# A minibinder against a Picosynechococcus methyltransferase

The target is a class I SAM-dependent methyltransferase from an unclassified Picosynechococcus.

Target sequence: MGTGPTEKNQACLDLGCGISFLIYPWRDWNAYFYGQDISKVATEILQSRAPQLNSKLFKGISNKPAHHLESYQDSFFDLAIATGFSCYYPLEYWETVLEQVRRVLKPGGFFVFDVIDPSQDMAEDWSILETYLGAEVFLEDLSDWQALIKKSGAKIVKEQSGELFHLYKIRW

Starting binder sequence: MSIEEIDLSEESYESIILEVNALINILSKLIEKVKDPEVKEEIRETIEELIDDLPEAEKDKESRKKLHKKIKKKMKELRKIFEQ

Co-folded model of the target and the binder:
Amino acid sequence: MGTGPTEKNQACLDLGCGISFLIYPWRDWNAYFYGQDISKVATEILQSRAPQLNSKLFKGISNKPAHHLESYQDSFFDLAIATGFSCYYPLEYWETVLEQVRRVLKPGGFFVFDVIDPSQDMAEDWSILETYLGAEVFLEDLSDWQALIKKSGAKIVKEQSGELFHLYKIRW
Amino acid sequence: MSIEEIDLSEESYESIILEVNALINILSKLIEKVKDPEVKEEIRETIEELIDDLPEAEKDKESRKKLHKKIKKKMKELRKIFEQ
């Protein structure tokens, strides 16, 4: 683990970041924000609040799909986060995402991500909404996610169920 | 404070802001699919309310529980719009 002095800023990749720079406590984390998202609506909301983007911690948002991390060096990030997009892609796509995240994370770095927990009360409400809008979504059992994480070689360090989402913190 | 020290315990402020951002990401994708401009605006207003409510949720566990209840209510209301 080749970290610098204790006051050195860490680096965080946020996949499908949305507006997370506005709401996560980046100053408390003392972390550089590298975002990646394809959503126009999130970009519009972020731009409407543009003064918050004048921070040395904000390194930008790339308009690329989650599996396209080739512009980043191996072992560059201390943390990766991905929230609110896993349900739109099949588990096979997530095999690729996990491989790319593993590559760009430093040894001992963490990946924090969520999945929709089909056993939660709100999962039915959410799936009905997506169905009426003609969307294809993937509701995988938590046992399938657990198996995918283990297959990738990662260890589940922490997990937490919420009202709709199940949160994983993993490490390779 | 290091990134690895993010508190993921139940009802922590960190866990709720991750959950709220996840919900906002889903709502943002729903807006892109909706055709009715009045429904689009209702979803956008919901997103703005979630953002504006977060500072109150930082205060204590009861404020975070109130935010969770509001989120549940909003999801049920949105569901009813599309079931009609």

All structures and binding outcomes here are computed predictions, with no experimental measurements behind them.

## The N-terminal loop and helix 3

The first candidate, Ile6Leu/Glu11Val/Phe82Val, leaves predicted affinity about the same, so the starting binder remains the incumbent, the best design so far. In the binder's N-terminal loop, Leu6 rests against target Trp29 as isoleucine did, and position 11 has no lasting contact in either form. On helix 3, the smaller Val82 keeps target Leu129 and Tyr132 but loses Leu133.

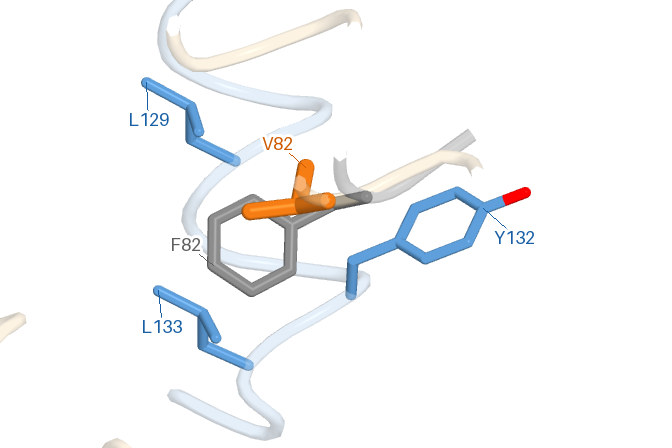
Phe82Val beside target Leu129, Tyr132 and Leu133, with the old side chain gray, the new one orange and target residues blue. The close-ups each come from a single predicted structure, whose polar contacts are dashed; a bond that most other predictions lack is treated as absent in the text.

With Ser9Leu/Glu19Asn/Arg79Tyr, predicted affinity decreases sharply. The complex cannot be placed reliably, so only the old contacts offer clues. Arg79 on helix 3 formed a salt bridge with target Asp125, which neutral tyrosine cannot replace. Glu19 on helix 1 hydrogen-bonded to the backbone of target Glu163 and lay against Phe165, while Ser9 only grazed target Gln160.

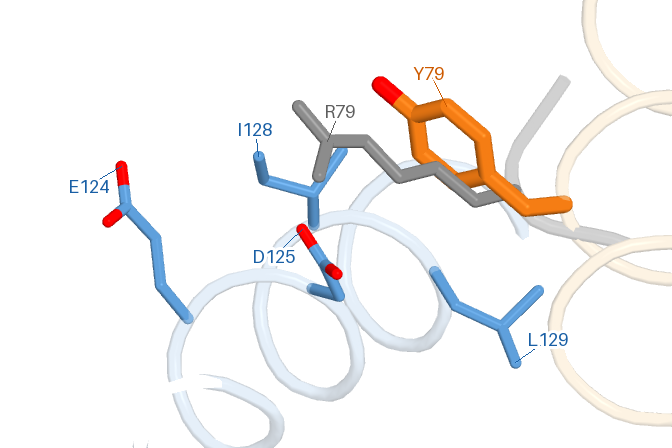
Arg79Tyr with target Glu124, Asp125, Ile128 and Leu129.

Glu4Tyr/Ile6Val/Glu19Asp is expected to hurt binding. Tyr4 retains the loop's contacts with target Phe110 and Lys169 and adds a hydrogen bond to Asp78, and Val6 still meets target Trp29. The clearest loss is at Asp19, which no longer bonds to target Glu163 and hardly reaches Phe165. Aspartate keeps the charge but is one carbon shorter, suggesting that reach matters here.

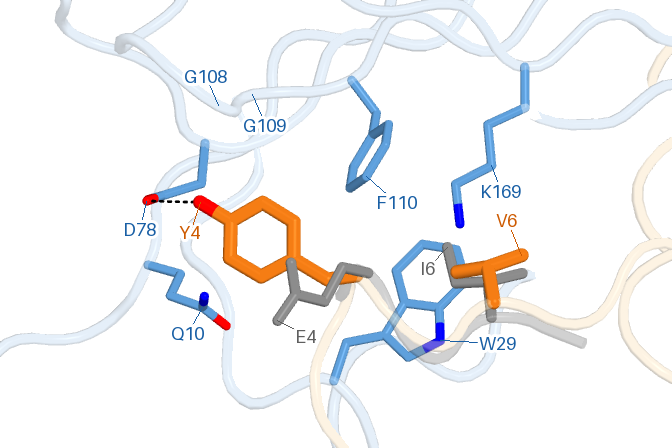
Glu4Tyr and Ile6Val near target Trp29, Asp78, Phe110 and Lys169.

## Helix 1 and its neighbors

Glu10Asp/Leu18Asn/Ile31Leu underperforms the incumbent in silico by a wide margin. Leu18 on helix 1 sat against target Tyr24 and Leu167; asparagine trades that nonpolar contact for a hydrogen bond to Tyr24, probably a poor exchange on a hydrophobic surface. Asp10 also loses the loop's backbone hydrogen bond to target Gln160, and Leu31 only brushes target Val41.

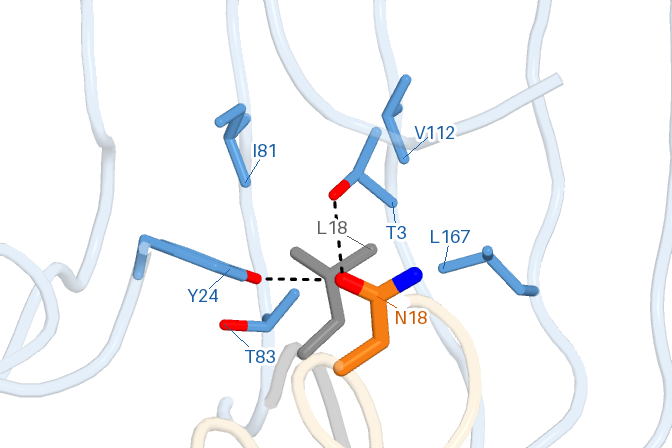
Leu18Asn among target Tyr24, Ile81, Thr83, Val112 and Leu167.

Predicted affinity is lower for Ile6Met/Asn21Val/Ile26Gln. The binder's Asn21 hydrogen-bonded to target Tyr24 and Thr83 and to the backbone of Cys17 and Ser20. Valine stays in that site but has no polar group to make these bonds. Gln26 keeps isoleucine's neighbors, target Gly84, Trp126 and Phe165, though a polar amide may suit the aromatic rings less well. Met6 preserves the contact with target Trp29.

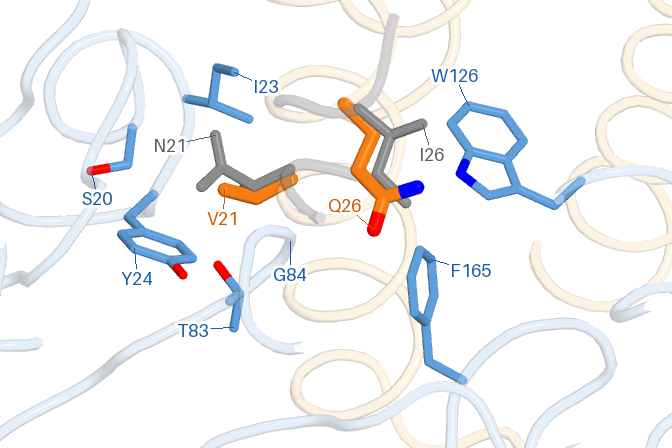
Ile26Gln and Asn21Val with target Ser20, Tyr24, Thr83, Trp126 and Phe165.

Ala22Arg/Ser28Pro/Lys29Phe is predicted to impair binding severely. No trustworthy arrangement emerges, leaving the cause open. All three mutations fall in helix 1. Ala22 fitted against target Thr83 and Phe165, where arginine may lack room. Proline tends to disrupt a helix, and here replaces a serine touching target Val41, while phenylalanine replaces the lysine lying against target Tyr88.

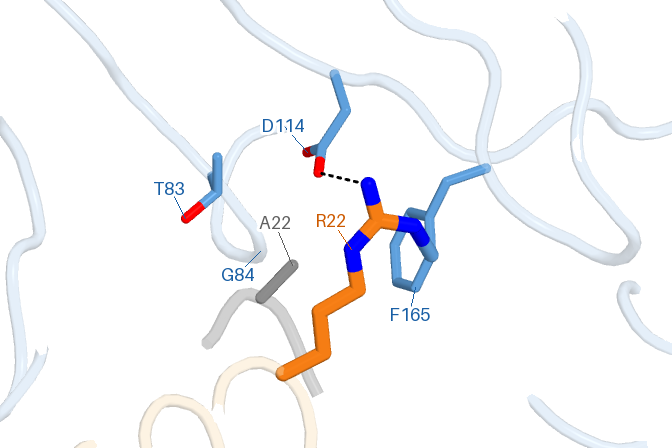
Ala22Arg beside target Thr83, Gly84, Asp114 and Phe165.

For Ser2Gly/Ile17Gly/Leu78His, predicted affinity decreases. Ile17 covered target Tyr24 and Pro25, whereas glycine only skims Ile23 and Tyr24. Removing the side chain plausibly costs both hydrophobic contact and helix stability. Binder positions 2 and 78 are marginal to the interface before and after mutation.

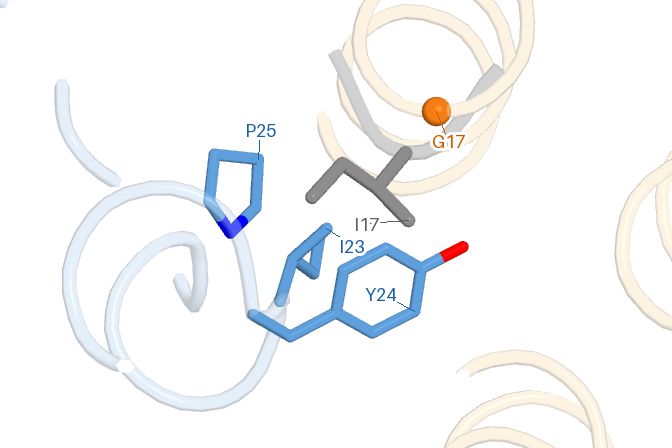
Ile17Gly next to target Ile23, Tyr24 and Pro25.

Ile3Tyr/Glu19Pro/Asn21His is expected to hurt binding badly. Pro19 gives up the hydrogen bond to target Glu163 and may distort helix 1. His21 keeps bonds to target Cys17 and Tyr24 but loses those to Ser20 and Thr83. In the loop, Tyr3 leaves target Ala31 and Leu79 for Asp78. The binder also shifts, and its Glu4 releases target Phe110 and Lys169.

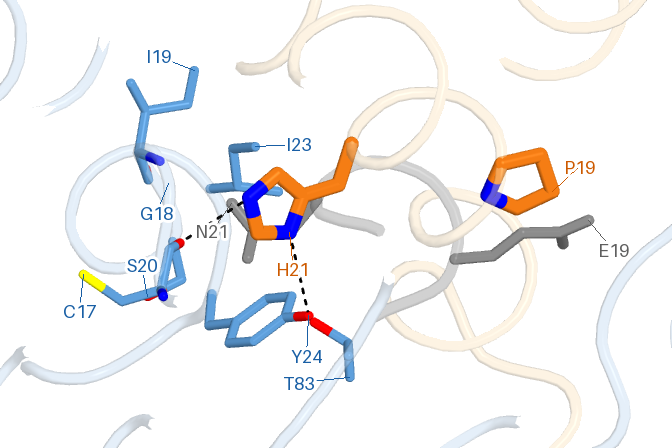
Asn21His and Glu19Pro, with target Cys17, Ser20, Ile23, Tyr24 and Thr83.

## The loop leading into helix 1

Predicted affinity increases with Ile6Leu/Ser9Asp/Ser15Gln, which becomes the incumbent. Leu6 now reaches target Leu79 and Val112 as well as Trp29, and its backbone bonds to Lys169. Asp9 forms a salt bridge with target Lys158. On helix 1, where Ser15 had no steady partner, the longer glutamine lies along target Gln160 and Leu167 and hydrogen-bonds to the Ser161 backbone.

These contacts probably fasten the binder more closely to the target's strands. Ile6Leu also appeared in the neutral first candidate, so the other mutations or the combination may matter more, but none is isolated.

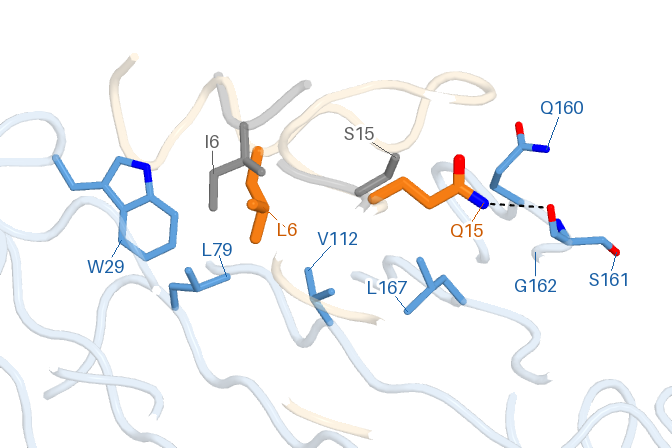
Ile6Leu and Ser15Gln with target Trp29, Leu79, Val112, Gln160, Ser161 and Leu167.

Ser2Asn/Ile3Phe/Lys29Arg performs about as well as the new incumbent in silico and is not carried forward. Phe3 keeps target Gln10 and Leu79, spreads onto Trp29, Asp78 and Phe110, and gains a backbone bond to Lys169. Arg29 meets target Tyr88 as lysine did, and Asn2 has no stable contact. Losses elsewhere, including the bond from binder Gln15 to target Ser161, may offset the gains.

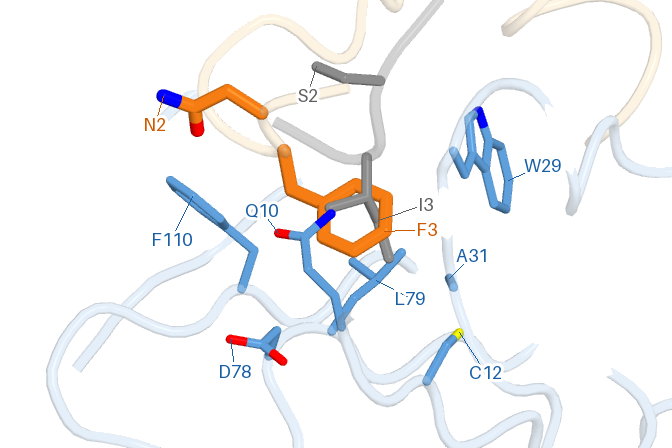
Ile3Phe and Ser2Asn near target Gln10, Trp29, Asp78, Leu79 and Phe110.

Ser2Asn/Leu8Gly/Lys29Arg is predicted to impair binding. Leu8 nestled among target Lys158, Leu167 and Lys169, whose lysine stems offer nonpolar surface, and glycine holds none of them. Binder Met1 and Ile3 lose contacts too. The other two mutations were in the preceding neutral candidate, which points toward Leu8 as a loop anchor, although that candidate also had Phe3.

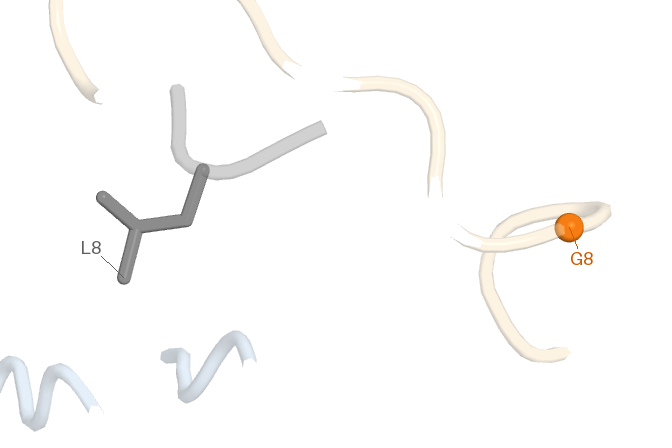
Leu8Gly, with the old binder overlaid on the new pose and no target residue close enough to draw.

## Contacts across the helices and loop

Predicted affinity is much lower with Leu6Trp/Glu32Ser/Ile51Gln. Trp6 touches target Trp29 and Ile81 but loses Leu79, Val112 and the backbone bond to Lys169; its bulk may unseat the loop. On helix 1, the short Ser32 loses glutamate's hydrogen bond to the backbone of target Lys40 and its contact with Val41. On helix 2, polar Gln51 leaves target Ile19 and Arg49 for Ile23.

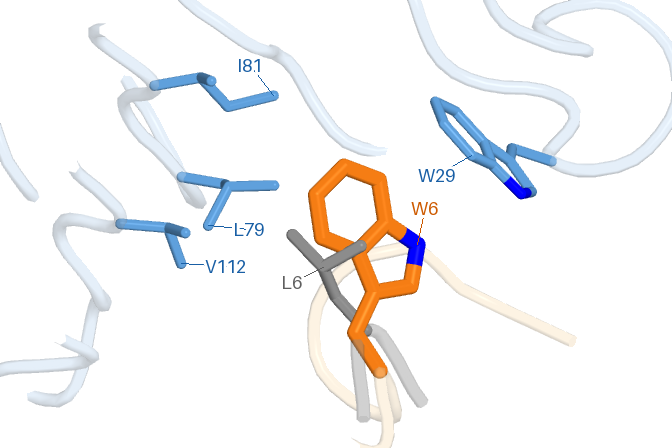
Leu6Trp among target Trp29, Leu79, Ile81 and Val112.

Ala22Leu/Ile24Phe/Phe82Arg underperforms heavily in silico. Its placement is too uncertain to read new contacts. On helix 1, larger side chains replace Ala22, against target Thr83 and Phe165, and Ile24, against target Ile19, so crowding is plausible. Arg82 also puts a charge where phenylalanine met the hydrophobic patch of target Leu129, Tyr132 and Leu133.

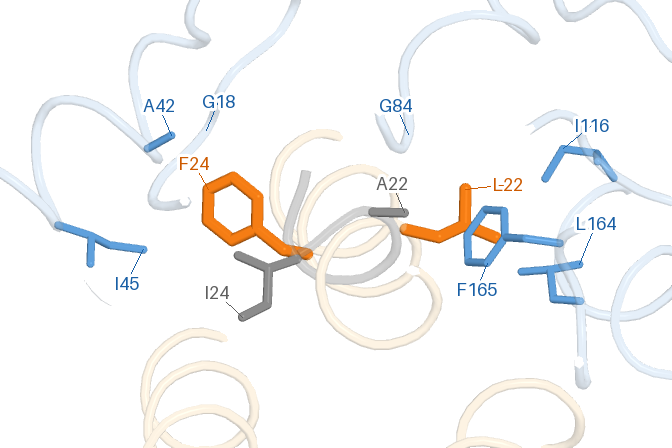
Ala22Leu and Ile24Phe overlaid on the earlier pose, near target Gly18, Ile45, Gly84 and Phe165.

Ile3Phe/Glu10Pro/Phe82Val is predicted to improve binding and takes over as the incumbent. Phe3 adds target Trp29, Asp78 and a backbone bond to Lys169, and nearby Glu4 gains a salt bridge with target Arg171. Pro10 stays against target Gln160 without the former backbone hydrogen bond, and the bridge from Asp9 to target Lys158 disappears. Val82 retains target Leu129, Tyr132 and Leu133.

Phe3 and Val82 each appeared in a neutral candidate. Proline may help by stiffening the loop, but the gain can only be assigned to the set.

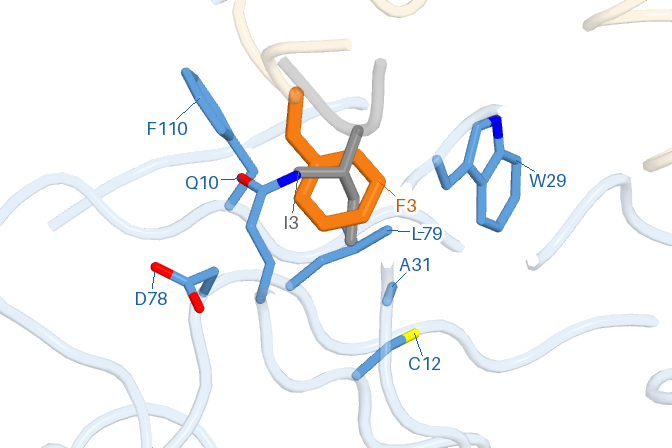
Ile3Phe with target Gln10, Trp29, Asp78, Leu79 and Phe110.

Against this incumbent, predicted affinity decreases for Ala22Ser/Leu54Tyr/Glu83Arg. Ser22 keeps alanine's contacts and adds hydrogen bonds to target Asp114 and the Gly84 backbone. Tyr54 on helix 2 keeps target Ile23 and bonds to the Leu22 backbone. However, Arg83 on helix 3 largely withdraws from target Ile128 and Tyr132, and binder Gln15 and Glu19 lose their hydrogen bonds. The new bonds apparently fail to compensate.

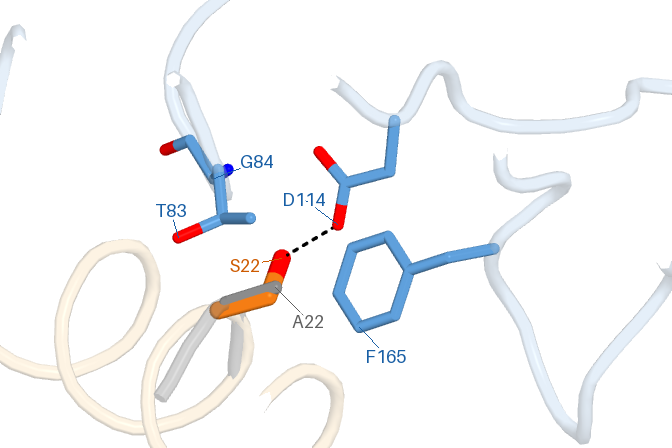
Ala22Ser beside target Thr83, Gly84, Asp114 and Phe165.

Pro10Ile/Leu18Lys/Glu48Thr is expected to hurt binding substantially. The binder shifts, and Lys18 abandons target Tyr24, Val112 and Leu167 for Thr83, Asp114 and Phe165. As with asparagine earlier, a polar side chain seems ill suited to leucine's site. Ile10 loses target Gln160, and neutral Thr48 on helix 2 cannot keep the salt bridge with target Arg49.

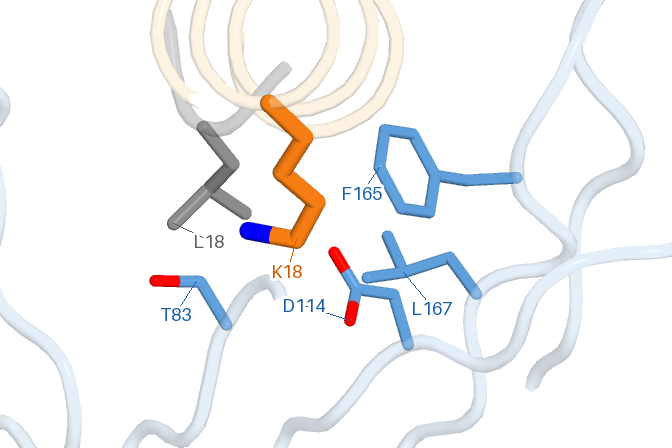
Leu18Lys near target Thr83, Asp114, Phe165 and Leu167, with the old binder overlaid on the new pose.

For Leu8Gln/Ile17Val/Ile51Phe, predicted affinity is far lower. Gln8 loses leucine's hold on target Lys158, Leu167, Tyr168 and Lys169, and binder Phe3 and Glu4 shed contacts as well. Since glycine also detached here, the site probably needs nonpolar bulk. Val17 swaps target Pro25 for Ile23, while Phe51 moves from target Ile19 and Arg49 to Leu22 and Ile23.

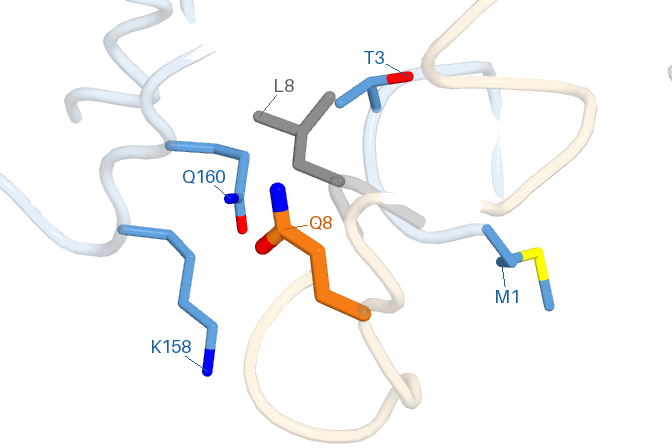
Leu8Gln near target Lys158 and Gln160, with the old binder overlaid on the new pose.

Glu19Leu/Ala22Leu/Asn25Asp is predicted to impair binding greatly. Asn25 hydrogen-bonded to the backbone of target Gly16 and Thr83. In a shifted complex, Asp25 instead bonds to target Tyr88 and sits near Glu130, where the like charges probably repel. Leu19 finds nonpolar contacts but loses the bond to target Glu163, and the larger Leu22 leaves target Thr83 for Trp126 while keeping Phe165.

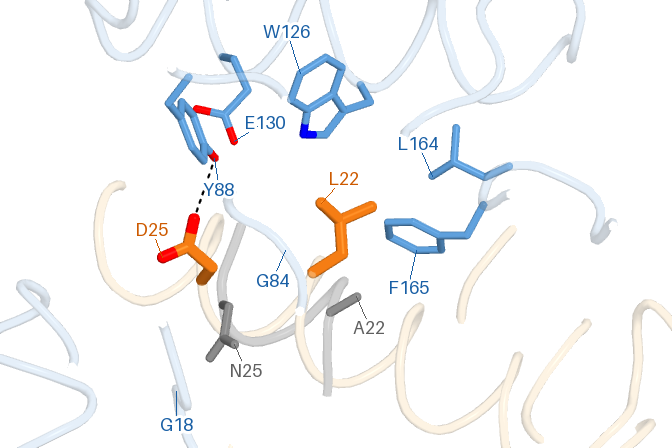
Asn25Asp and Ala22Leu with target Gly84, Tyr88, Trp126, Glu130 and Phe165.

## What the target favors

The best design combines Ile6Leu/Ser9Asp/Ser15Gln with Ile3Phe/Glu10Pro/Phe82Val. Its predicted affinity is much higher than the starting binder's, and its interface is modelled with confidence.

Final binder sequence: MSFEELDLDPESYEQIILEVNALINILSKLIEKVKDPEVKEEIRETIEELIDDLPEAEKDKESRKKLHKKIKKKMKELRKIVEQ

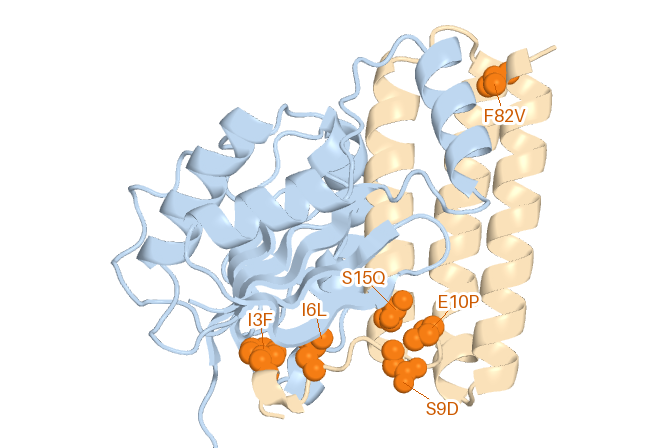
The final complex, with the target pale blue, the binder pale orange and side chains that differ from the start as orange spheres.

Mutations were tested in groups, so preferences at single positions are inferences. The predictions favor a binder loop lying along the target's strands, with Phe3 and Leu6 against target Trp29, Leu8 against target Lys158, Leu167 and Lys169, and backbone hydrogen bonds alongside. Pro10 and Gln15 continue this contact over target Gln160.

On helix 1, they favor hydrophobic Ile17 and Leu18 around target Tyr24, a small Ala22 against target Thr83 and Phe165, and nonpolar Ile26 by target Trp126. The polar positions call for glutamate's reach at 19 and 32 and for asparagines at 21 and 25, whose amides bond to target Thr83 and nearby groups.

On helices 2 and 3, the favored design pairs Glu48 with target Arg49 and Arg79 with target Glu124 and Asp125. It keeps Ile51 against target Ile19 and a nonpolar residue at 82 against target Leu129, Tyr132 and Leu133, where valine suffices.

The predictions argue against polar side chains at binder positions 8 and 18, glycine at 8 or 17, bulk at 22, tryptophan at 6, a negative charge at 25 and prolines within helix 1.